Client: My target is a DUF982 domain-containing protein from Rhodobacterales: MPTSPRIPFDQMPAPQQAGILCNDPRFQRFAAMRCGLPGQQFGETAAAAYLRNCCKITSRNALSTDPTAAKAFEALKTSFDGWTGKQAMPRGKGR

My starting design is an 86-residue minibinder: GEAQREALRRLHKKLALEGVAWVERSGRKYRASQETTDRIVDNLIEFIMEMHSIVDTGDLRVVTPDFVRRKHAEHRAKLLRMFLAQ

The two are predicted to dock like this:
């Protein structure tokens, strides 16, 4: 289970999903907007800090071990999907 | 009311943008390590989100423009101490 060669994003472990999001320029812009700084260029470090703050965690591994953090992460992903203008819950297909 | 809340959002955004720029300049000035930079960004984001939440959803009776300015100044002083302690 330490390596996931090719699986759909929605089926990846939550810590891996978080890492992908924090490196995604769209999520970086979303994080800046949610921090009240639209137009500020966030990088991975700031996006990761935003994500950890939203989920009230100090380590991404808590997304797989703390149910409250996992629920907050799902809400964060739903909010991000809505912001991108995509359907938050496509039938049968994650991204 | 709503006009006061909007004014506080604008003040907070302005101060937050200045804070982000200040952190970047201070990191270069004090030759901050990557570890120190990461900790400082964590603290800045945490502070920004706290203030954003207070302005958007908090009890505005305690959130005045002077309160916001004082909290931002206190936070910047804390960040400077972290740079200097590295």
């Amino acid at each position: 289970m330490p390596t996931s060669p090719r699986i759909p994003f929605d089926q990846m472990p939550a810590p891996q999903q978080a890492g992908i999001l924090c490196n995604d320029p769209r999520f970086q812009r979303f994080a800046a907007m949610r921090c009240g700084l639209p137009g500020q260029q966030f990088g991975e470090t700031a996006a990761a800090a935003y994500l950890r703050n939203c989920c009230k965690i100090t380590s991404r591994n808590a997304l797989s071990t703390d149910p409250t953090a996992a629920k907050a992460f799902e809400a964060l992903k739903t909010s991000f999907d809505g912001w991108t203008g995509k359907q938050a819950m496509p039938r049968g297909k994650g991204r | 009311g709503e006009a006061q809340r909007e004014a506080l959002r604008r003040l907070h955004k302005k101060l937050a943008l200045e804070g982000v720029a200040w952190v970047e300049r201070s990191g270069r000035k004090y030759r901050a390590s990557q570890e120190t930079t990461d900790r400082i960004v964590d603290n800045l984001i945490e502070f920004i989100m706290e203030m954003h939440s207070i302005v958007d959803t908090g009890d505005l009776r305690v959130v005045t423009p002077d309160f916001v300015r004082r909290k931002h100044a206190e936070h910047r002083a804390k960040l400077l101490r972290m740079f200097l302690a590295q």

Where do they meet?

Consultant: The binder's second helix lies against a largely helical patch of the target that includes Cys35, Thr45, Ala46, Ala49, Tyr50 and Asn53, and binder Asp42 forms a salt bridge with target Arg52. Its first helix meets the target loop around Leu37. The structures and binding effects here may be plausible, but all are computed rather than measured.

Client: Binder Asp38, on the second helix, only grazes target Thr45. Does D38K leave binding intact?

Consultant: Yes, and predicted binding improves greatly, so this becomes the baseline. Lys38 lies against target Arg52 and hydrogen-bonds to the backbone of target Thr58. Its longer reach may help in this design, although it brings two positive charges together.

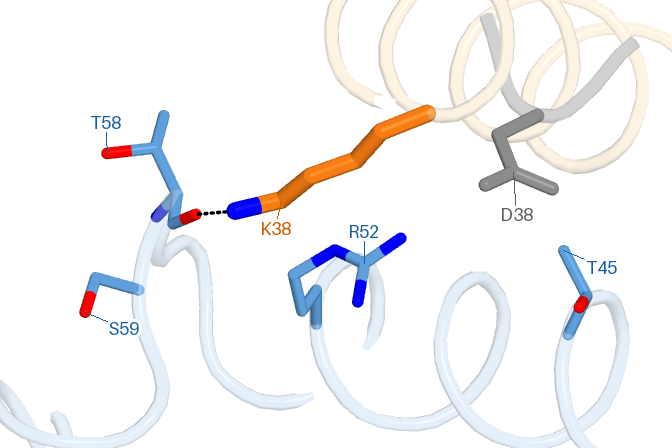
D38K near target Thr45, Arg52 and Thr58, with the old side chain gray, the new one orange and target residues blue. The close-ups each come from a single predicted structure, whose polar contacts are dashed; a bond that most other predictions lack is treated as absent in the text.

Client: Binder Leu17, on the first helix, rests against target Leu37 and Gln40. Would you expect L17E to destabilise the complex?

Consultant: Yes, the complex is predicted to be much less stable. Glu17 hardly reaches either residue, and binder Lys13 loses its hydrogen bond to the target loop. A carboxylate is probably a poor neighbour for the greasy side chain of target Leu37.

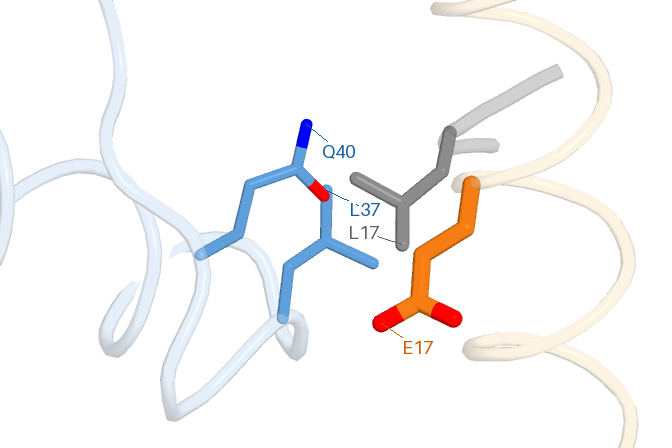
L17E beside target Leu37 and Gln40.

Client: Binder Val41, on the second helix, touches target Thr45. I'm worried V41M might wreck binding. Should I be?

Consultant: No, it is predicted to enhance binding, and it joins D38K in the baseline. Met41 spans target Thr45, Ala46 and Ala49, and binder Asp42 now meets that Ala49 too. Alanines leave room above a helix surface, which a long, flexible, nonpolar side chain plausibly fills.

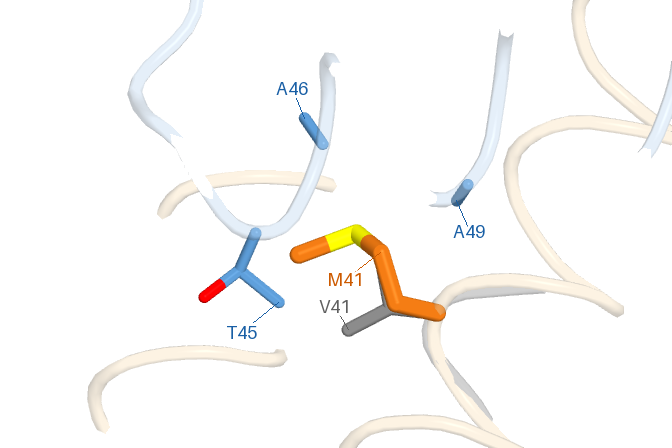
V41M beside target Thr45, Ala46 and Ala49.

Client: In this baseline, binder Lys38 only brushes target Arg52. Could you check whether reverting it with K38D gives the target a stronger partner?

Consultant: The prediction is for an equivalent one, so Lys38 stays. Asp38 settles against target Arg52, an opposite charge. The lysine's earlier advantage apparently depends on its surroundings and fades once Met41 is present, though the contacts don't establish why.

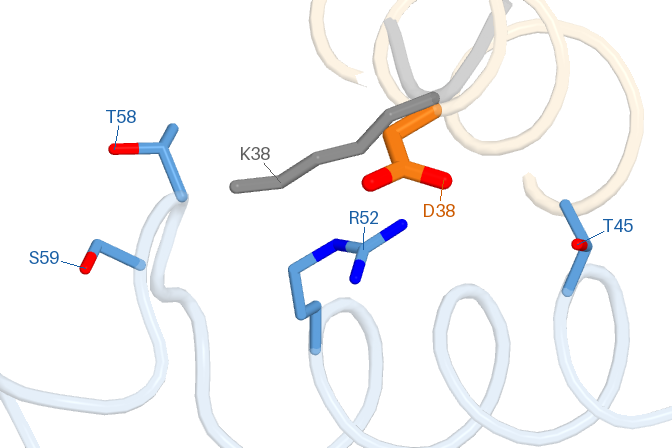
K38D near target Thr45, Arg52 and Thr58.

Client: Binder Lys13, on the first helix, contacts target Leu37 and Gln40 and hydrogen-bonds to the backbone of target Pro38. Does binding get worse or better with K13R?

Consultant: Most likely neither, by the predictions, so Lys13 stays. Arg13 keeps only the Leu37 contact, while binder Asp42 gains a backbone hydrogen bond with target Asn53. Either that compensates, or the lost contacts matter little.

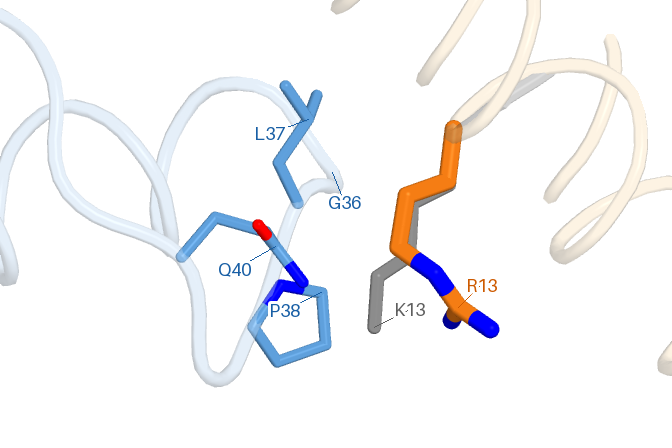
K13R beside target Leu37, Pro38 and Gln40.

Client: Binder Ala16, on the same helix, sits against target Leu37. Does A16S leave binding intact?

Consultant: Yes, predicted binding is essentially untouched, and the baseline stands. Ser16 keeps the contact, probably because serine is small enough to fit much the same space.

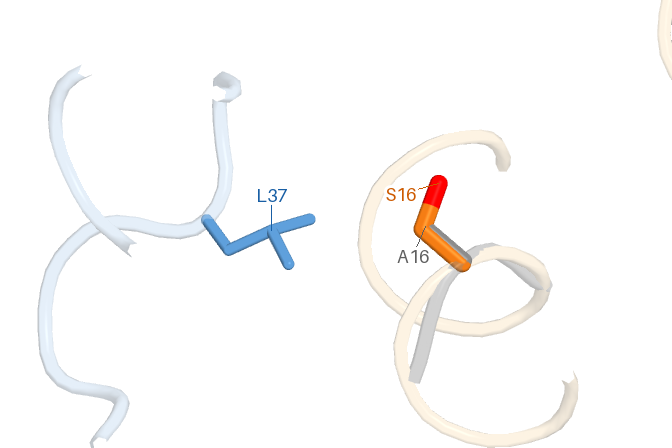
A16S beside target Leu37.

Client: Would you expect A16E, at that same contact with target Leu37, to destabilise the complex?

Consultant: Yes, the modelled complex is less stable. Glu16 still touches Leu37, but binder Lys13 lets go of target Pro38 and Gln40, and binder Met49 loses target Tyr50. The longer, charged side chain may shift how the binder sits.

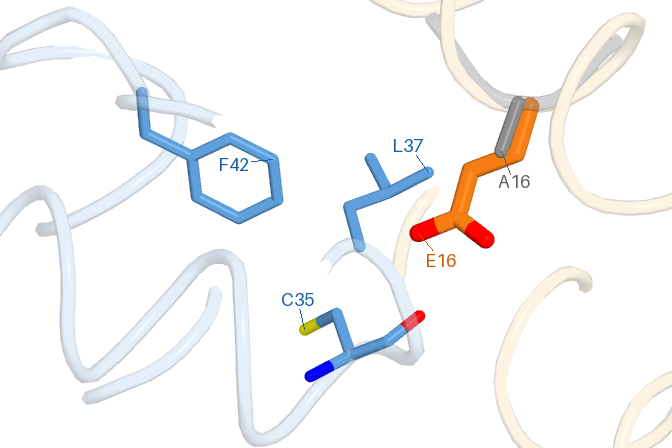
A16E among target Cys35, Leu37 and Phe42.

Client: Binder Ser53, on the second helix, has no lasting contact with the target. Should I worry that S53H might wreck binding?

Consultant: No, it is predicted to leave binding alone, and it isn't kept. His53 finds no steady partner either, so the added ring seems to offer the target nothing.

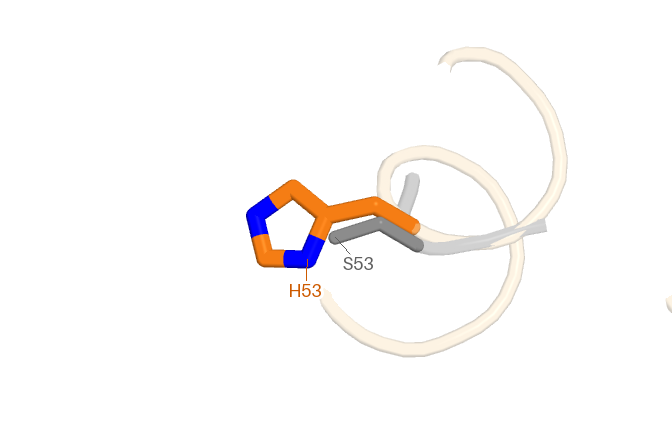
S53H, with no target residue close enough to draw.

Client: Binder Gly1, in the loop at the start of the chain, also lacks a steady target contact. Does G1S give the target a stronger partner?

Consultant: No, an equivalent one is expected, so Gly1 stays. Ser1 doesn't engage the target, which probably explains the indifference.

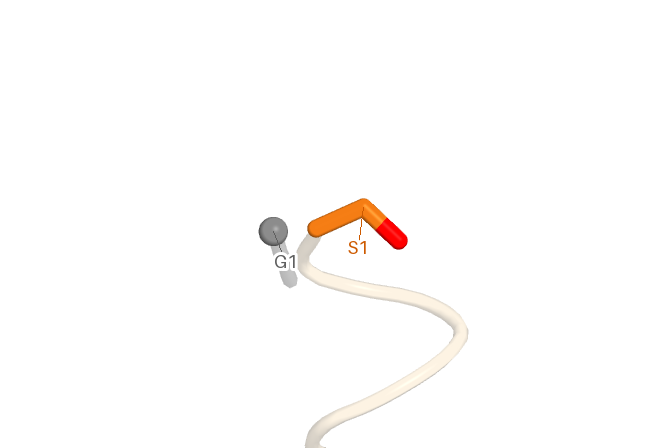
G1S, with no target residue near enough to show.

Client: Binder His52, on the second helix, leans on target Cys35 and Gly36. Can you tell me whether binding gets worse or better with H52S?

Consultant: Neither is predicted, and the baseline holds this round. Ser52 hydrogen-bonds to the backbone of target Cys35, while binder Leu17, Ile48 and Met49 lose touch with target Leu37, Cys35 and Asn53, respectively. The new bond may offset the lost packing.

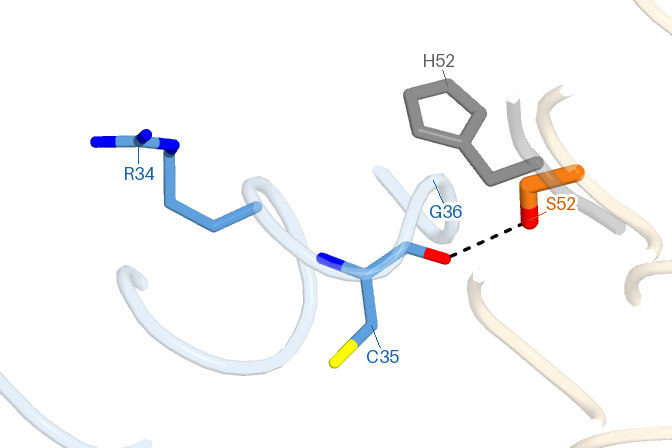
H52S beside target Arg34, Cys35 and Gly36.

Client: Binder Met49, on the second helix, nestles among target Cys35, Tyr50 and Asn53. Does M49W leave binding intact?

Consultant: No, it impairs predicted binding. Trp49 keeps target Tyr50 and Asn53 but trades Cys35 for Cys54. A rigid ring system probably cannot follow this surface as a flexible methionine can.

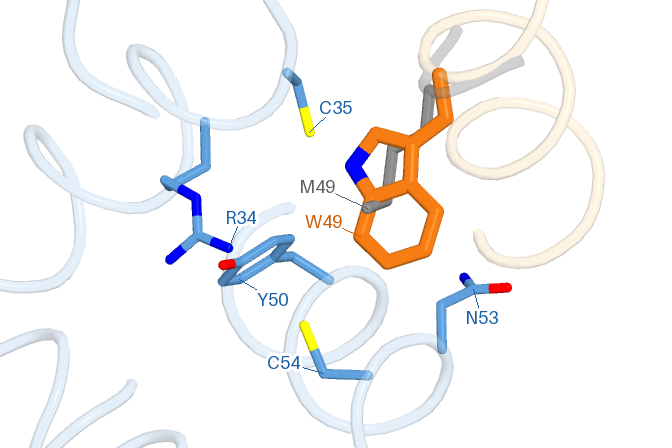
M49W among target Cys35, Tyr50, Asn53 and Cys54.

Client: Back at binder Ala16, against target Leu37, would you expect A16K to destabilise the complex?

Consultant: Yes, the predicted loss of stability is large. Lys16 keeps Leu37 and even hydrogen-bonds to the backbone of target Cys35, but binder Lys13 loses target Leu37, Pro38 and Gln40. Binder Val20 and Ile45 pick up target Phe42 and Asn53, respectively, suggesting a shifted fit. Since both charges fare badly here and serine is tolerated, the position probably needs something small and uncharged.

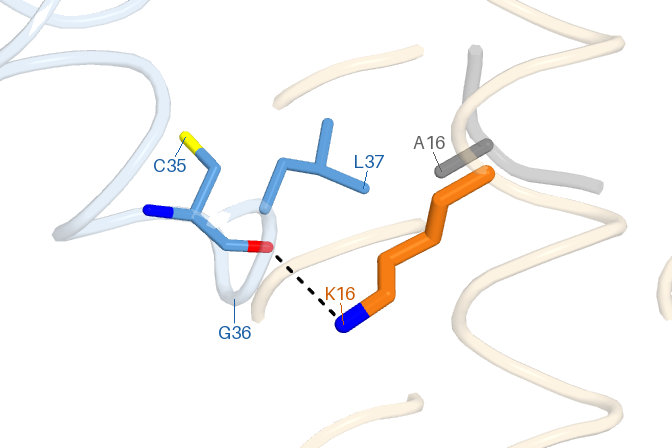
A16K beside target Cys35, Gly36 and Leu37.

Client: M49Y replaces the binder methionine that touches target Cys35, Tyr50 and Asn53. Should I be worried about binding?

Consultant: Yes, it is predicted to worsen sharply. Tyr49 lies against target Arg34 and Cys35, abandoning Tyr50 and Asn53. Tyrosine is smaller than tryptophan yet costs more, so shape and placement seem to matter beyond bulk alone.

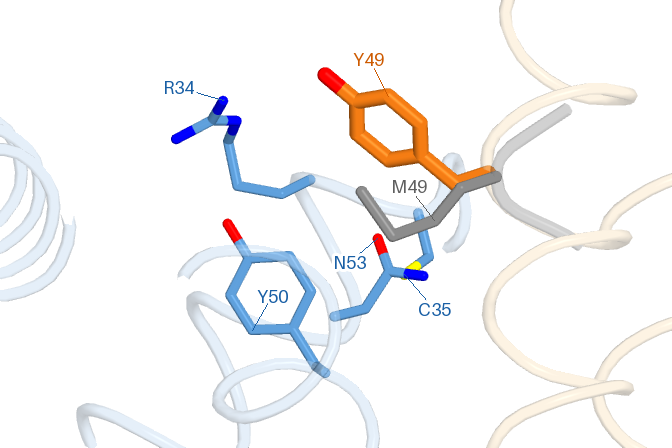
M49Y among target Arg34, Cys35, Tyr50 and Asn53.

Client: Binder Met41 covers target Thr45, Ala46 and Ala49. Could you check whether M41K makes a stronger partner than the baseline?

Consultant: It makes a far weaker one, as modelled. Lys41 retains only Thr45, binder Asp42 loses target Ala49, and binder Lys13 loses target Gln40. Lysine is also long and flexible, so the likely trouble is its charge over the nonpolar alanines.

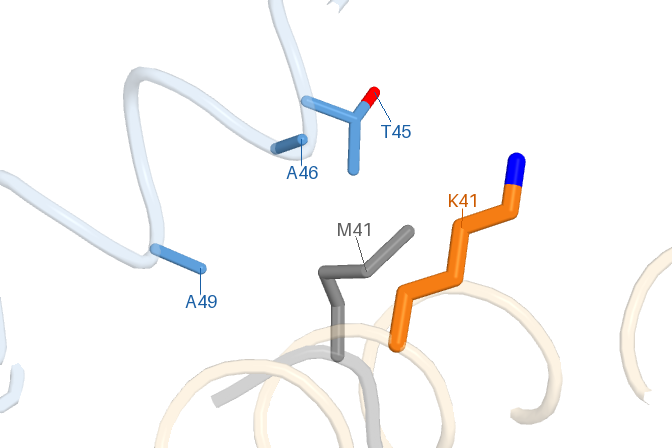
M41K beside target Thr45, Ala46 and Ala49.

Client: Returning to binder Met49 and its target neighbours Cys35, Tyr50 and Asn53, is binding worse or better with M49Q?

Consultant: Most likely neither, as computed, so Met49 stays. Gln49 gives up Asn53 but still bridges target Cys35 and Tyr50, which neither aromatic residue does. A flexible chain of about methionine's length appears sufficient, even with a polar tip.

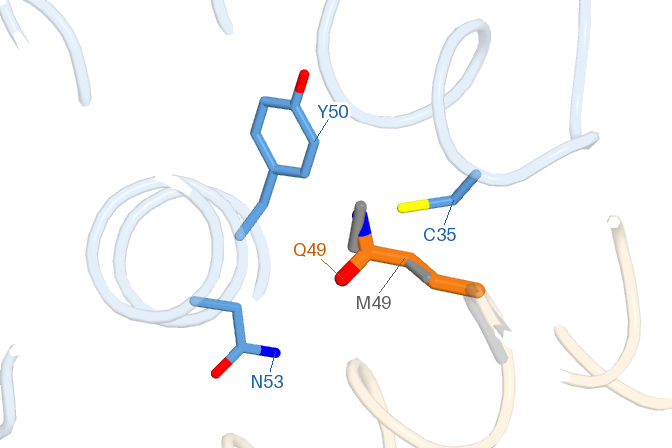
M49Q among target Cys35, Tyr50 and Asn53.

Client: Binder Leu17 contacts target Leu37 and Gln40. Does L17V leave binding intact?

Consultant: Yes, predicted binding is about the same, and Leu17 stays. Val17 keeps both contacts, and binder Lys13 gains packing against target Pro38. Set beside L17E, this suggests that nonpolar character matters more here than exact size.

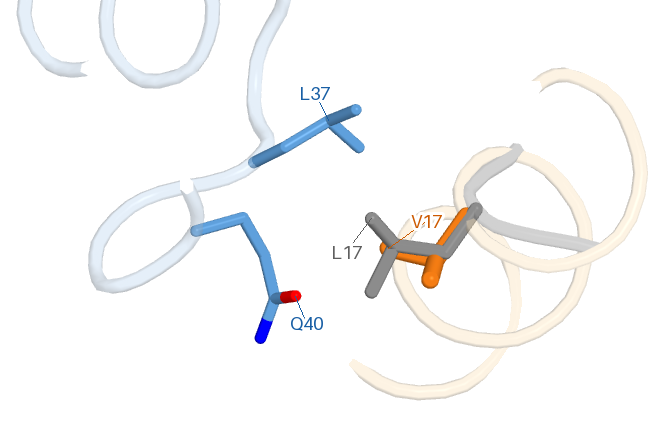
L17V beside target Leu37 and Gln40.

Client: Which design comes out best overall?

Consultant: The one with the substitutions D38K/V41M. It is predicted to bind far better than the start, with a confidently modelled interface. Its sequence is: GEAQREALRRLHKKLALEGVAWVERSGRKYRASQETTKRIMDNLIEFIMEMHSIVDTGDLRVVTPDFVRRKHAEHRAKLLRMFLAQ

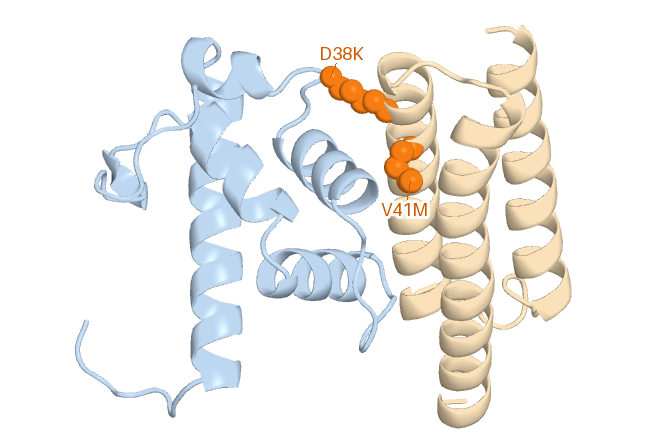
The whole D38K/V41M complex, with the target pale blue, the binder pale orange and the changed side chains as orange spheres.

Client: So what does this target want from a binder?

Consultant: The predictions favor a largely nonpolar face across two helices. On the binder's second helix, they favor methionine at 41, over target Thr45, Ala46 and Ala49, and a flexible methionine or glutamine at 49, bridging target Cys35 and Tyr50. Binder Ile45 and Ile48 add packing and Asp42 pairs with target Arg52, though no round tests them. On the first helix, they favor alanine or serine at 16 and leucine or valine at 17, both against target Leu37.

Binder Lys38 helps predicted binding in the starting design, but aspartate does as well once Met41 is present. The substitutions tried at binder positions 1, 13, 52 and 53 make little difference. The predictions argue against giving the binder long, charged side chains at 16, glutamate at 17, lysine at 41 or aromatic rings at 49.